# Shaping an antibody against a barstar family protein

The most distinctive residue of this site is an exposed leucine, a greasy spot on a helix with glutamates nearby. It belongs to the target, a barstar family protein from an unclassified Sphingobacterium, and the binder is an antibody Fv. Nothing here is measured in a lab: structures and outcomes alike are computed.

Target sequence: MKKEIIIDGFAIHNKKSLFEEINRAFMSEEDWEIGESLDAINDILYGGVGTIKGNEPIRLVWKNFEANSELFGLEFTANYYKEKLMHPEVFDTENIQTLLDQLANGKGQTYMDIISEIIAEHPNIELVKA

Starting antibody: VH: QVQLVQSGAEVKKPGSSVKVSCKASGYNITYYQIHWVRQAPGQGLEWMGWILPFFDNKQYNEKFKGRVTITADKSTSTAYMELSSLRSEDTAVYYCAREYLYFDYWGQGTTVTVSS VL: DIQMTQSPSSLSASVGDRVTITCKASQNIGKKLAWYQQKPGKAPKSLISSASTLQSGVPSRFSGSGSGTDFTLTISSLQPEDFATYFCQQYYSALDTFGQGTKVEIK

Structure prediction before any mutation:
């Protein structure tokens, strides 16, 4: 029987509540929380921290996935990159501009597409979009 | 449920224009590409172009760039394709389709007949 | 433009036959390829995306494979409802293109 982890997408309204729900679902056994980054999500899924242990088979149920995909969709992702472009001392703005241009041509990934791809890179995890 | 409903069949004279509508329901057209694809009788599918309304960004097949205009009205959830200077070889069924990675939803098609 | 070439343009087969349709791209498109089924008088229907991912409700007798420039759609055991025209489509570039289609006729 696969371990089941539930992401309650009905509780997710913005980036902050997304990471609050991720921390609730994956980090409840820890006395600390991950930061609000895509790399942190990948680290949790790798099994080094939180409730996932090694390569154990996981059934990850993401409730309200379609609405969350729209929430972290094109507009969110465009604004996410535009904010990074204002900080060239921190971010590679040439690369960020390329990502934004790809998004404008319908060939880029939204923020939720990137999260889905991160999950897909872990073959022990079955994502169920509910 | 996502649905694309197109305007009805049209009969046009050579040299005129046609404007086909595609009304979307069940999702927000602002955030998805809408493509136009046509199919002449007995022929394959021919991509005409797309619009991504959020950016008001468009691409056209070079074959049609001088004659095709694709627009969207976010307030009515409706996309439009206008083809001008019609010729008999423009007789075809015209489809709108939503793209999310691939064409996941298609309109029912609009038959345009160009004859003298 | 990325040219998509399908083979064959048509074929005839019997119920139960294994049918293979190929699609070749003029340049590397990774796995950004979809397959569609179209019956007469109907809009196309998506069968496969990302070269090999079956769409919901598509029978398991359909499968797709390939990456780069060479792609294959296979129907493992042809059924009477499978006679139709099949199209491949690349969505790698902003200028989408289709193969010319393959008409599958049942003997």

Numbering runs sequentially along each chain. Every candidate is built on and compared with the baseline, meaning the best design so far.

## 1. Heavy-chain F54L + light-chain D96S

Heavy-chain Phe54 rests against target Leu74 and Glu75, while light-chain Asp96 forms a salt bridge with target Lys107.

Versus the baseline, this candidate is predicted to be a much weaker binder. It has no reliable placement, so new contacts cannot be read. Losing the broad ring, the charge pair or both could be responsible.

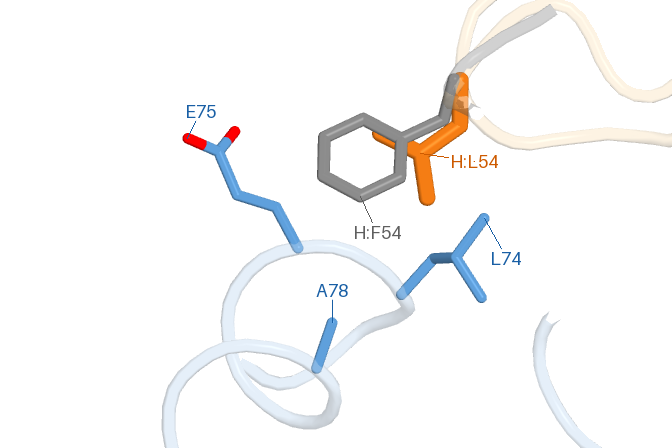
Heavy-chain F54L, overlaid on the baseline pose near target Leu74, Glu75 and Ala78, with the old side chain gray, the new one orange and target residues blue. Each close-up shows one of several predicted models, with close polar atoms joined by dashes; the text follows the consensus of the predictions, so the two can differ.

## 2. Heavy-chain F55W + N57D

Heavy-chain Phe55 covers target Leu74, Leu103 and Ala104. Heavy-chain Asn57 hydrogen-bonds to target Asn105 and the Ala104 backbone.

For predicted binding, the pair is strongly detrimental, leaving the pose uncertain. Tryptophan may be too bulky for this patch, and aspartate cannot donate hydrogen bonds as asparagine does.

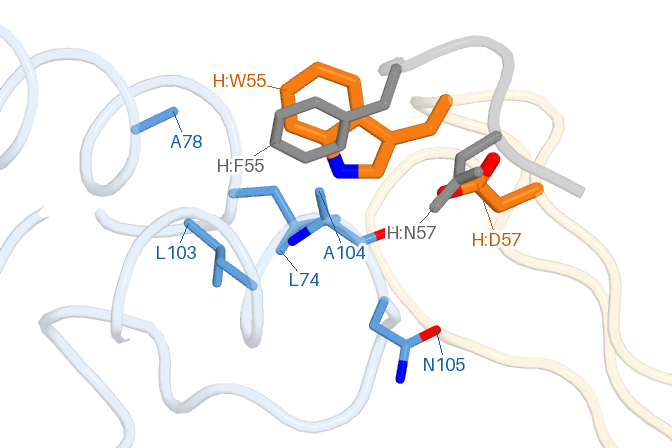
Heavy-chain F55W + N57D beside target Leu74, Ala78, Leu103, Ala104 and Asn105.

## 3. Heavy-chain N57Y + light-chain S93G

Heavy-chain Asn57 bonds to target Ala104 and Asn105, and the backbone of light-chain Ser93 bonds to target Lys107.

Introduce these swaps and you get a steep decline in modelled binding, with no trustworthy pose. A long ring probably cannot reproduce the compact amide's geometry, though glycine might also loosen the light-chain loop.

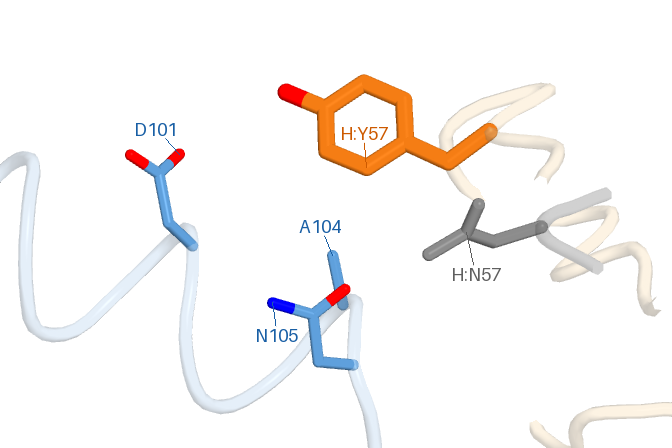
Heavy-chain N57Y beside target Asp101, Ala104 and Asn105.

## 4. Heavy-chain Y31N + light-chain A94T

Heavy-chain Tyr31, in CDR-H1, lies against target Leu74 and Glu75 and hydrogen-bonds to the latter. Light-chain Ala94 only grazes target Asn105 and Lys107.

The outcome is a predicted gain in binding, and both swaps enter the baseline. Heavy-chain Asn31 keeps touching target Leu74 and bonds to Glu70 and the Glu75 backbone. Light-chain Thr94 sits more fully against target Asn105 and Lys107.

Heavy-chain Tyr32 also bonds to target Glu70, while heavy-chain Phe54 and Phe55 reach target Ala78 and Leu100, respectively. The smaller residue 31 may let the loops settle closer. The gain comes even though heavy-chain Glu99 and light-chain Asp96 lose their salt bridges to target Lys107.

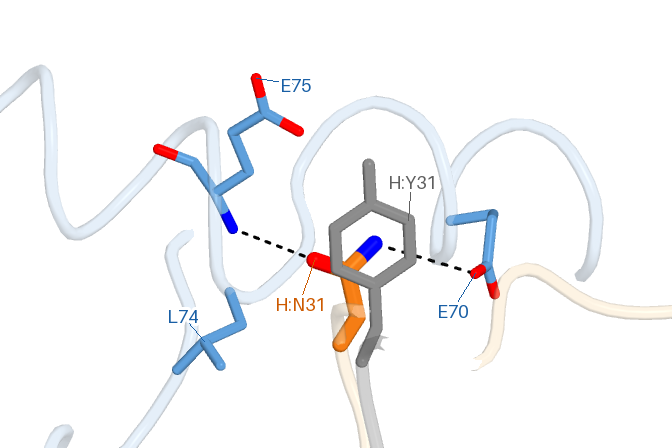
Heavy-chain Y31N beside target Glu70, Leu74 and Glu75.

## 5. Heavy-chain T30L + Q33S + F103I + light-chain Y92K

In the heavy chain, Thr30 brushes target Leu74, Gln33 bonds to the target's Asn105 backbone, and Phe103 makes no lasting target contact. Light-chain Tyr92 skims target Lys107.

This candidate is probably the stronger binder by prediction, and it becomes the baseline. Heavy-chain Leu30 leans on target Glu75, while the other new residues make no consistent contact. Heavy-chain Asn28 gains a bond to target Glu75, Asn31 bonds to the target's Glu70 backbone, and Tyr100 meets target Thr110.

Heavy-chain Asn31 gives up its packing against target Leu74, and light-chain Tyr91 its bond to target Lys107. A better-seated CDR-H1 may outweigh these losses, but no single swap can be credited.

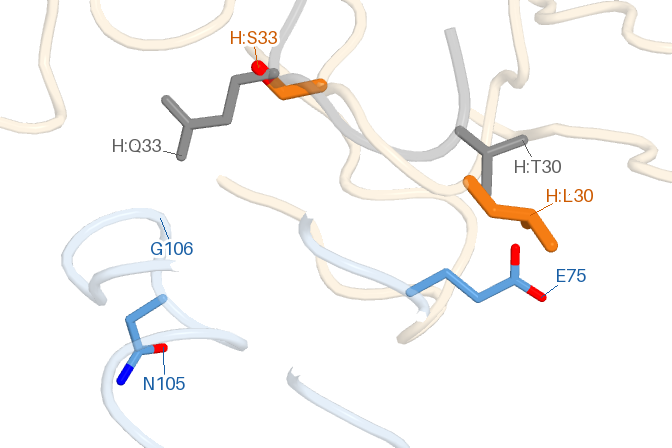
Heavy-chain T30L + Q33S near target Glu75, Asn105 and Gly106.

## 6. Heavy-chain N28Y + Y32N

Heavy-chain Asn28 bonds to target Glu75 and, through its backbone, to Glu70. Heavy-chain Tyr32 both rests on and bonds to target Glu70.

Exchanging them is highly detrimental to predicted binding, and no clear pose emerges. Both new residues can donate hydrogen bonds, so the trouble is probably reach and shape.

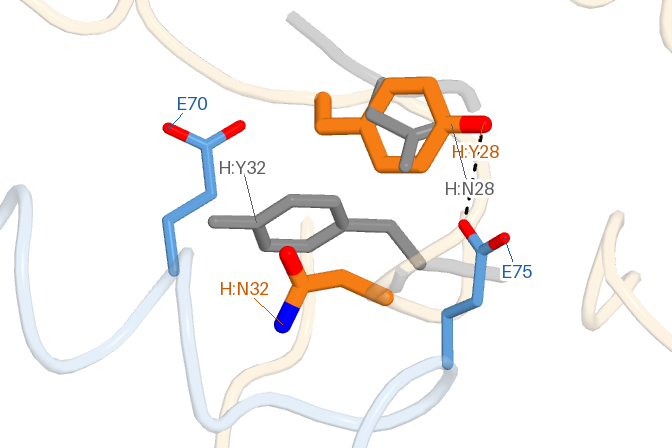
Heavy-chain N28Y + Y32N beside target Glu70 and Glu75.

## 7. Heavy-chain Y27N + N28D + Y32P + Y100R

Heavy-chain Tyr27 grazes target Glu70, and Asn28 and Tyr32 engage the target's glutamates. Heavy-chain Tyr100 touches target Thr110 and bonds to Asp113.

Make these swaps and predicted binding falls sharply, without a dependable pose. Aspartate would bring negative charge to an acidic surface, and proline cannot donate a hydrogen bond. Both are plausible causes, though the other swaps may contribute.

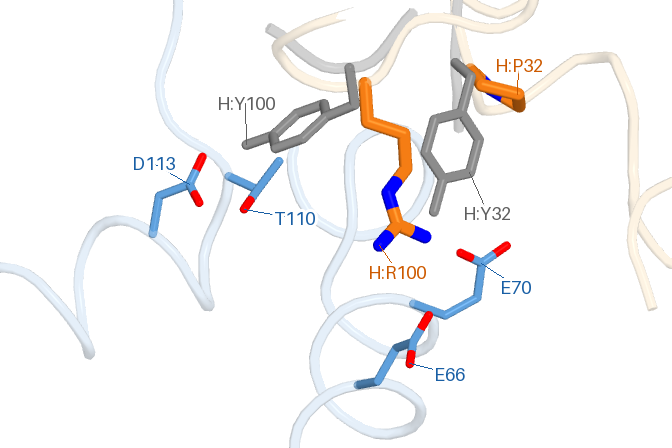
Heavy-chain Y100R + Y32P, overlaid on the baseline pose near target Glu66, Glu70, Thr110 and Asp113.

## 8. Heavy-chain L30V + F55M

Heavy-chain Leu30 leans on target Glu75. Heavy-chain Phe55 spans target Leu74, Ala78, Leu100, Leu103 and Ala104.

The result is a large loss of computed binding and an unresolved pose. Both replacements are hydrophobic, but valine has less reach and methionine lacks a rigid, flat face, so shape may matter as much as greasiness.

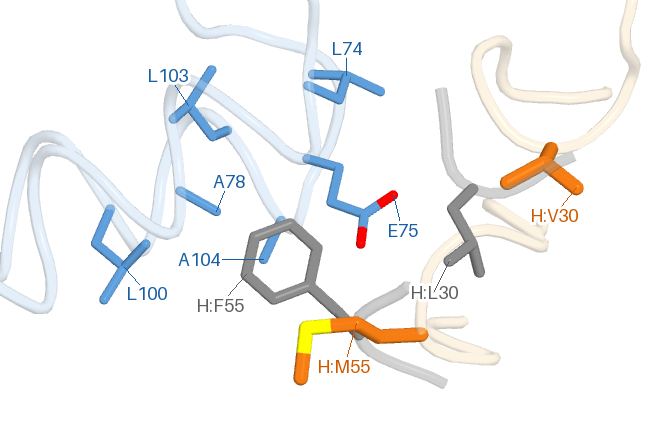
Heavy-chain F55M + L30V beside target Leu74, Glu75, Ala78, Leu100, Leu103 and Ala104.

## 9. Heavy-chain L30V + L52M

Heavy-chain Leu30 contacts target Glu75, and heavy-chain Leu52 rests on target Ala104.

Against the baseline, expect a far weaker binder, with no credible placement. L30V is shared with the previous candidate, which makes it a suspect, although it is never tested alone.

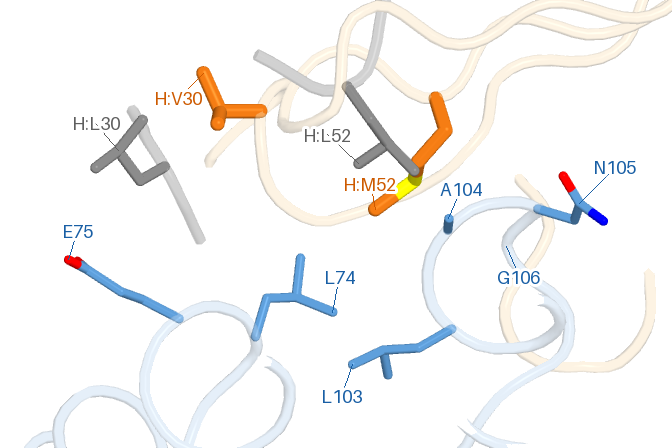
Heavy-chain L52M + L30V near target Leu74, Glu75, Leu103, Ala104, Asn105 and Gly106.

## 10. Heavy-chain L52M + P53V

Heavy-chain Leu52 touches target Ala104, while its neighbor Pro53 has no persistent target contact.

For modelled binding, this pair is beneficial and is carried forward. Heavy-chain Met52 now contacts target Leu74, and Val53 stays off the target. Methionine's flexible chain may fit that leucine better, or removing proline may relax CDR-H2. Methionine is evidently acceptable in this setting, which adds to the suspicion of L30V.

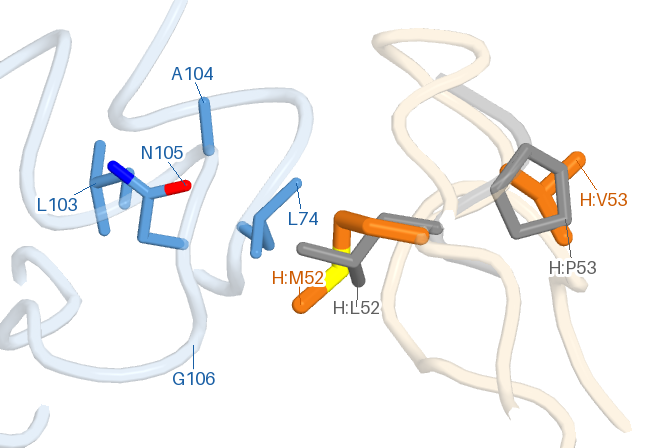
Heavy-chain L52M + P53V near target Leu74, Leu103, Ala104, Asn105 and Gly106.

## 11. Heavy-chain N28W + Y32R

Heavy-chain Asn28 bonds to target Glu70 and Glu75, and Tyr32 to target Glu70.

Put these swaps in and you get a major drop in predicted binding, with the docking left uncertain. Arginine might seem suited to an acidic surface, but any attraction apparently cannot offset losing the amide and the phenol ring.

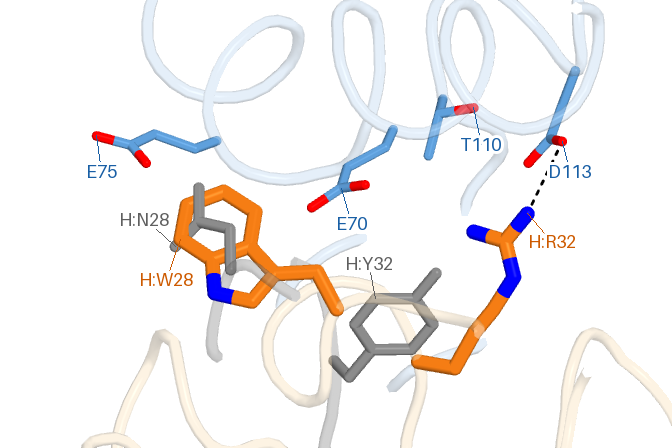
Heavy-chain N28W + Y32R near target Glu70, Glu75, Thr110 and Asp113.

## 12. Heavy-chain N28I + L30I + Y32S

Heavy-chain Asn28, Leu30 and Tyr32 together engage target Glu70 and Glu75.

The outcome is a severe predicted loss of binding, with no settled pose. Isoleucine's side chain cannot hydrogen-bond, and serine is probably too short to stand in for tyrosine. The part played by L30I is unclear.

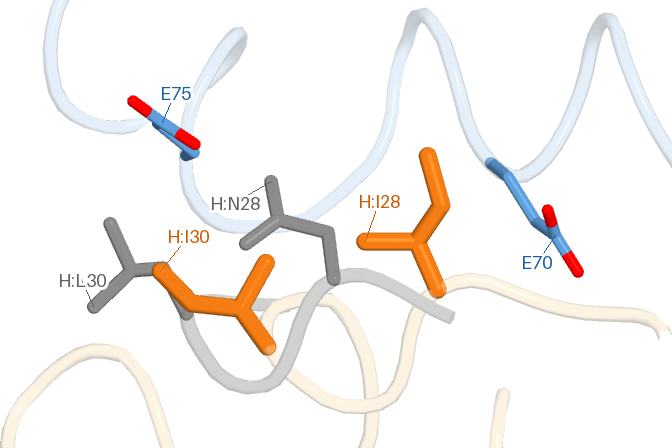
Heavy-chain N28I + L30I beside target Glu70 and Glu75.

## 13. Heavy-chain Y32N + F55D

Heavy-chain Tyr32 holds target Glu70, and Phe55 covers the target's leucine and alanine patch.

Relative to the baseline, this is predicted to be a much poorer binder, lacking a convincing pose. Aspartate would put a charge against nonpolar side chains, and asparagine probably falls short of the tyrosine's reach.

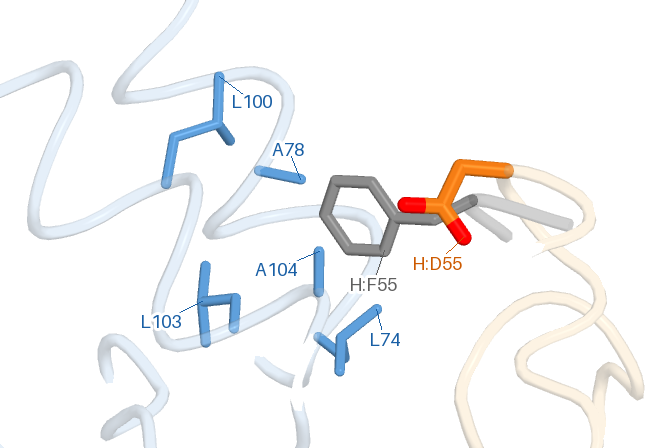
Heavy-chain F55D, overlaid on the baseline pose near target Leu74, Ala78, Leu100, Leu103 and Ala104.

## 14. Heavy-chain E99G + L101G + light-chain K32G

Heavy-chain Glu99 and Leu101 flank Tyr100 in CDR-H3, and light-chain Lys32 sits in CDR-L1. None of the swapped residues touches the target consistently.

For predicted binding, the combination is beneficial and is kept. Of the glycines, only heavy-chain Gly101 even brushes the target, at Gly106. Heavy-chain Tyr100 leaves target Thr110 and Asp113 to lie against Leu74, Gly106 and Gly108, while light-chain Thr94 loses contact with target Lys107. The glycines may give the tyrosine room and flexibility to reposition.

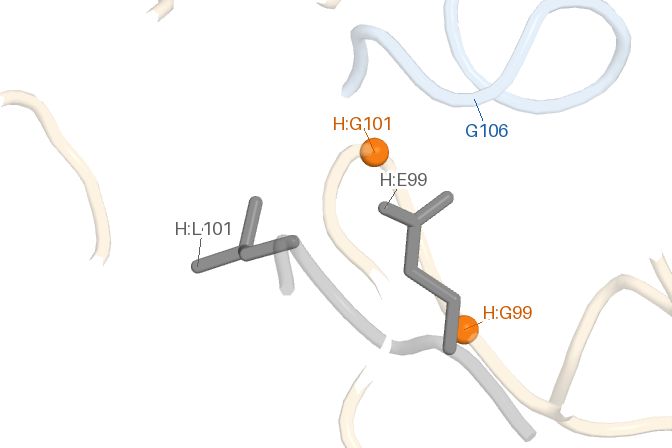
Heavy-chain L101G + E99G near target Gly106.

## What this target wants

Candidate 14 is the best overall, with a confidently modelled interface and far better predicted binding than the start. It carries heavy-chain T30L + Y31N + Q33S + L52M + P53V + E99G + L101G + F103I and light-chain K32G + Y92K + A94T.

Final antibody: VH: QVQLVQSGAEVKKPGSSVKVSCKASGYNILNYSIHWVRQAPGQGLEWMGWIMVFFDNKQYNEKFKGRVTITADKSTSTAYMELSSLRSEDTAVYYCARGYGYIDYWGQGTTVTVSS VL: DIQMTQSPSSLSASVGDRVTITCKASQNIGKGLAWYQQKPGKAPKSLISSASTLQSGVPSRFSGSGSGTDFTLTISSLQPEDFATYFCQQYKSTLDTFGQGTKVEIK

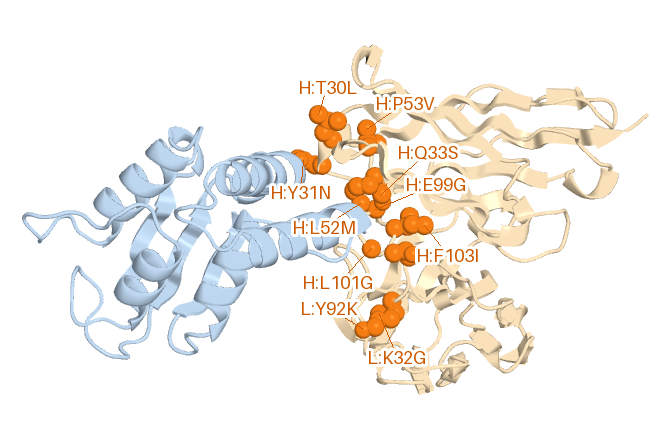
The final complex, with the target pale blue, the antibody pale orange and side chains that differ from the start as orange spheres.

The predictions favor hydrophobic cover over target Leu74, Ala78, Leu100, Leu103 and Ala104, shared among heavy-chain Met52, Phe54 and Phe55. Heavy-chain Tyr100 adds a ring against target Leu74 and the glycine-rich loop.

At target Glu70 and Glu75, they favor neutral hydrogen-bond donors of suitable length: heavy-chain Asn28, Asn31 and Tyr32, with Leu30 packed alongside. At target Asn105, they favor the amide of heavy-chain Asn57, with heavy-chain Trp50 and light-chain Thr94 providing packing. Target Lys107 is held by the backbone of light-chain residues 91 to 93, so salt bridges there appear dispensable.

Since swaps always come in groups, the warnings apply to combinations. The predictions argue against those that replace heavy-chain Asn28, Tyr32, Phe54, Phe55 or Asn57, or that trade Leu30 for valine or isoleucine. Above all, they favor keeping negative charge away from the target's glutamates and its hydrophobic patch.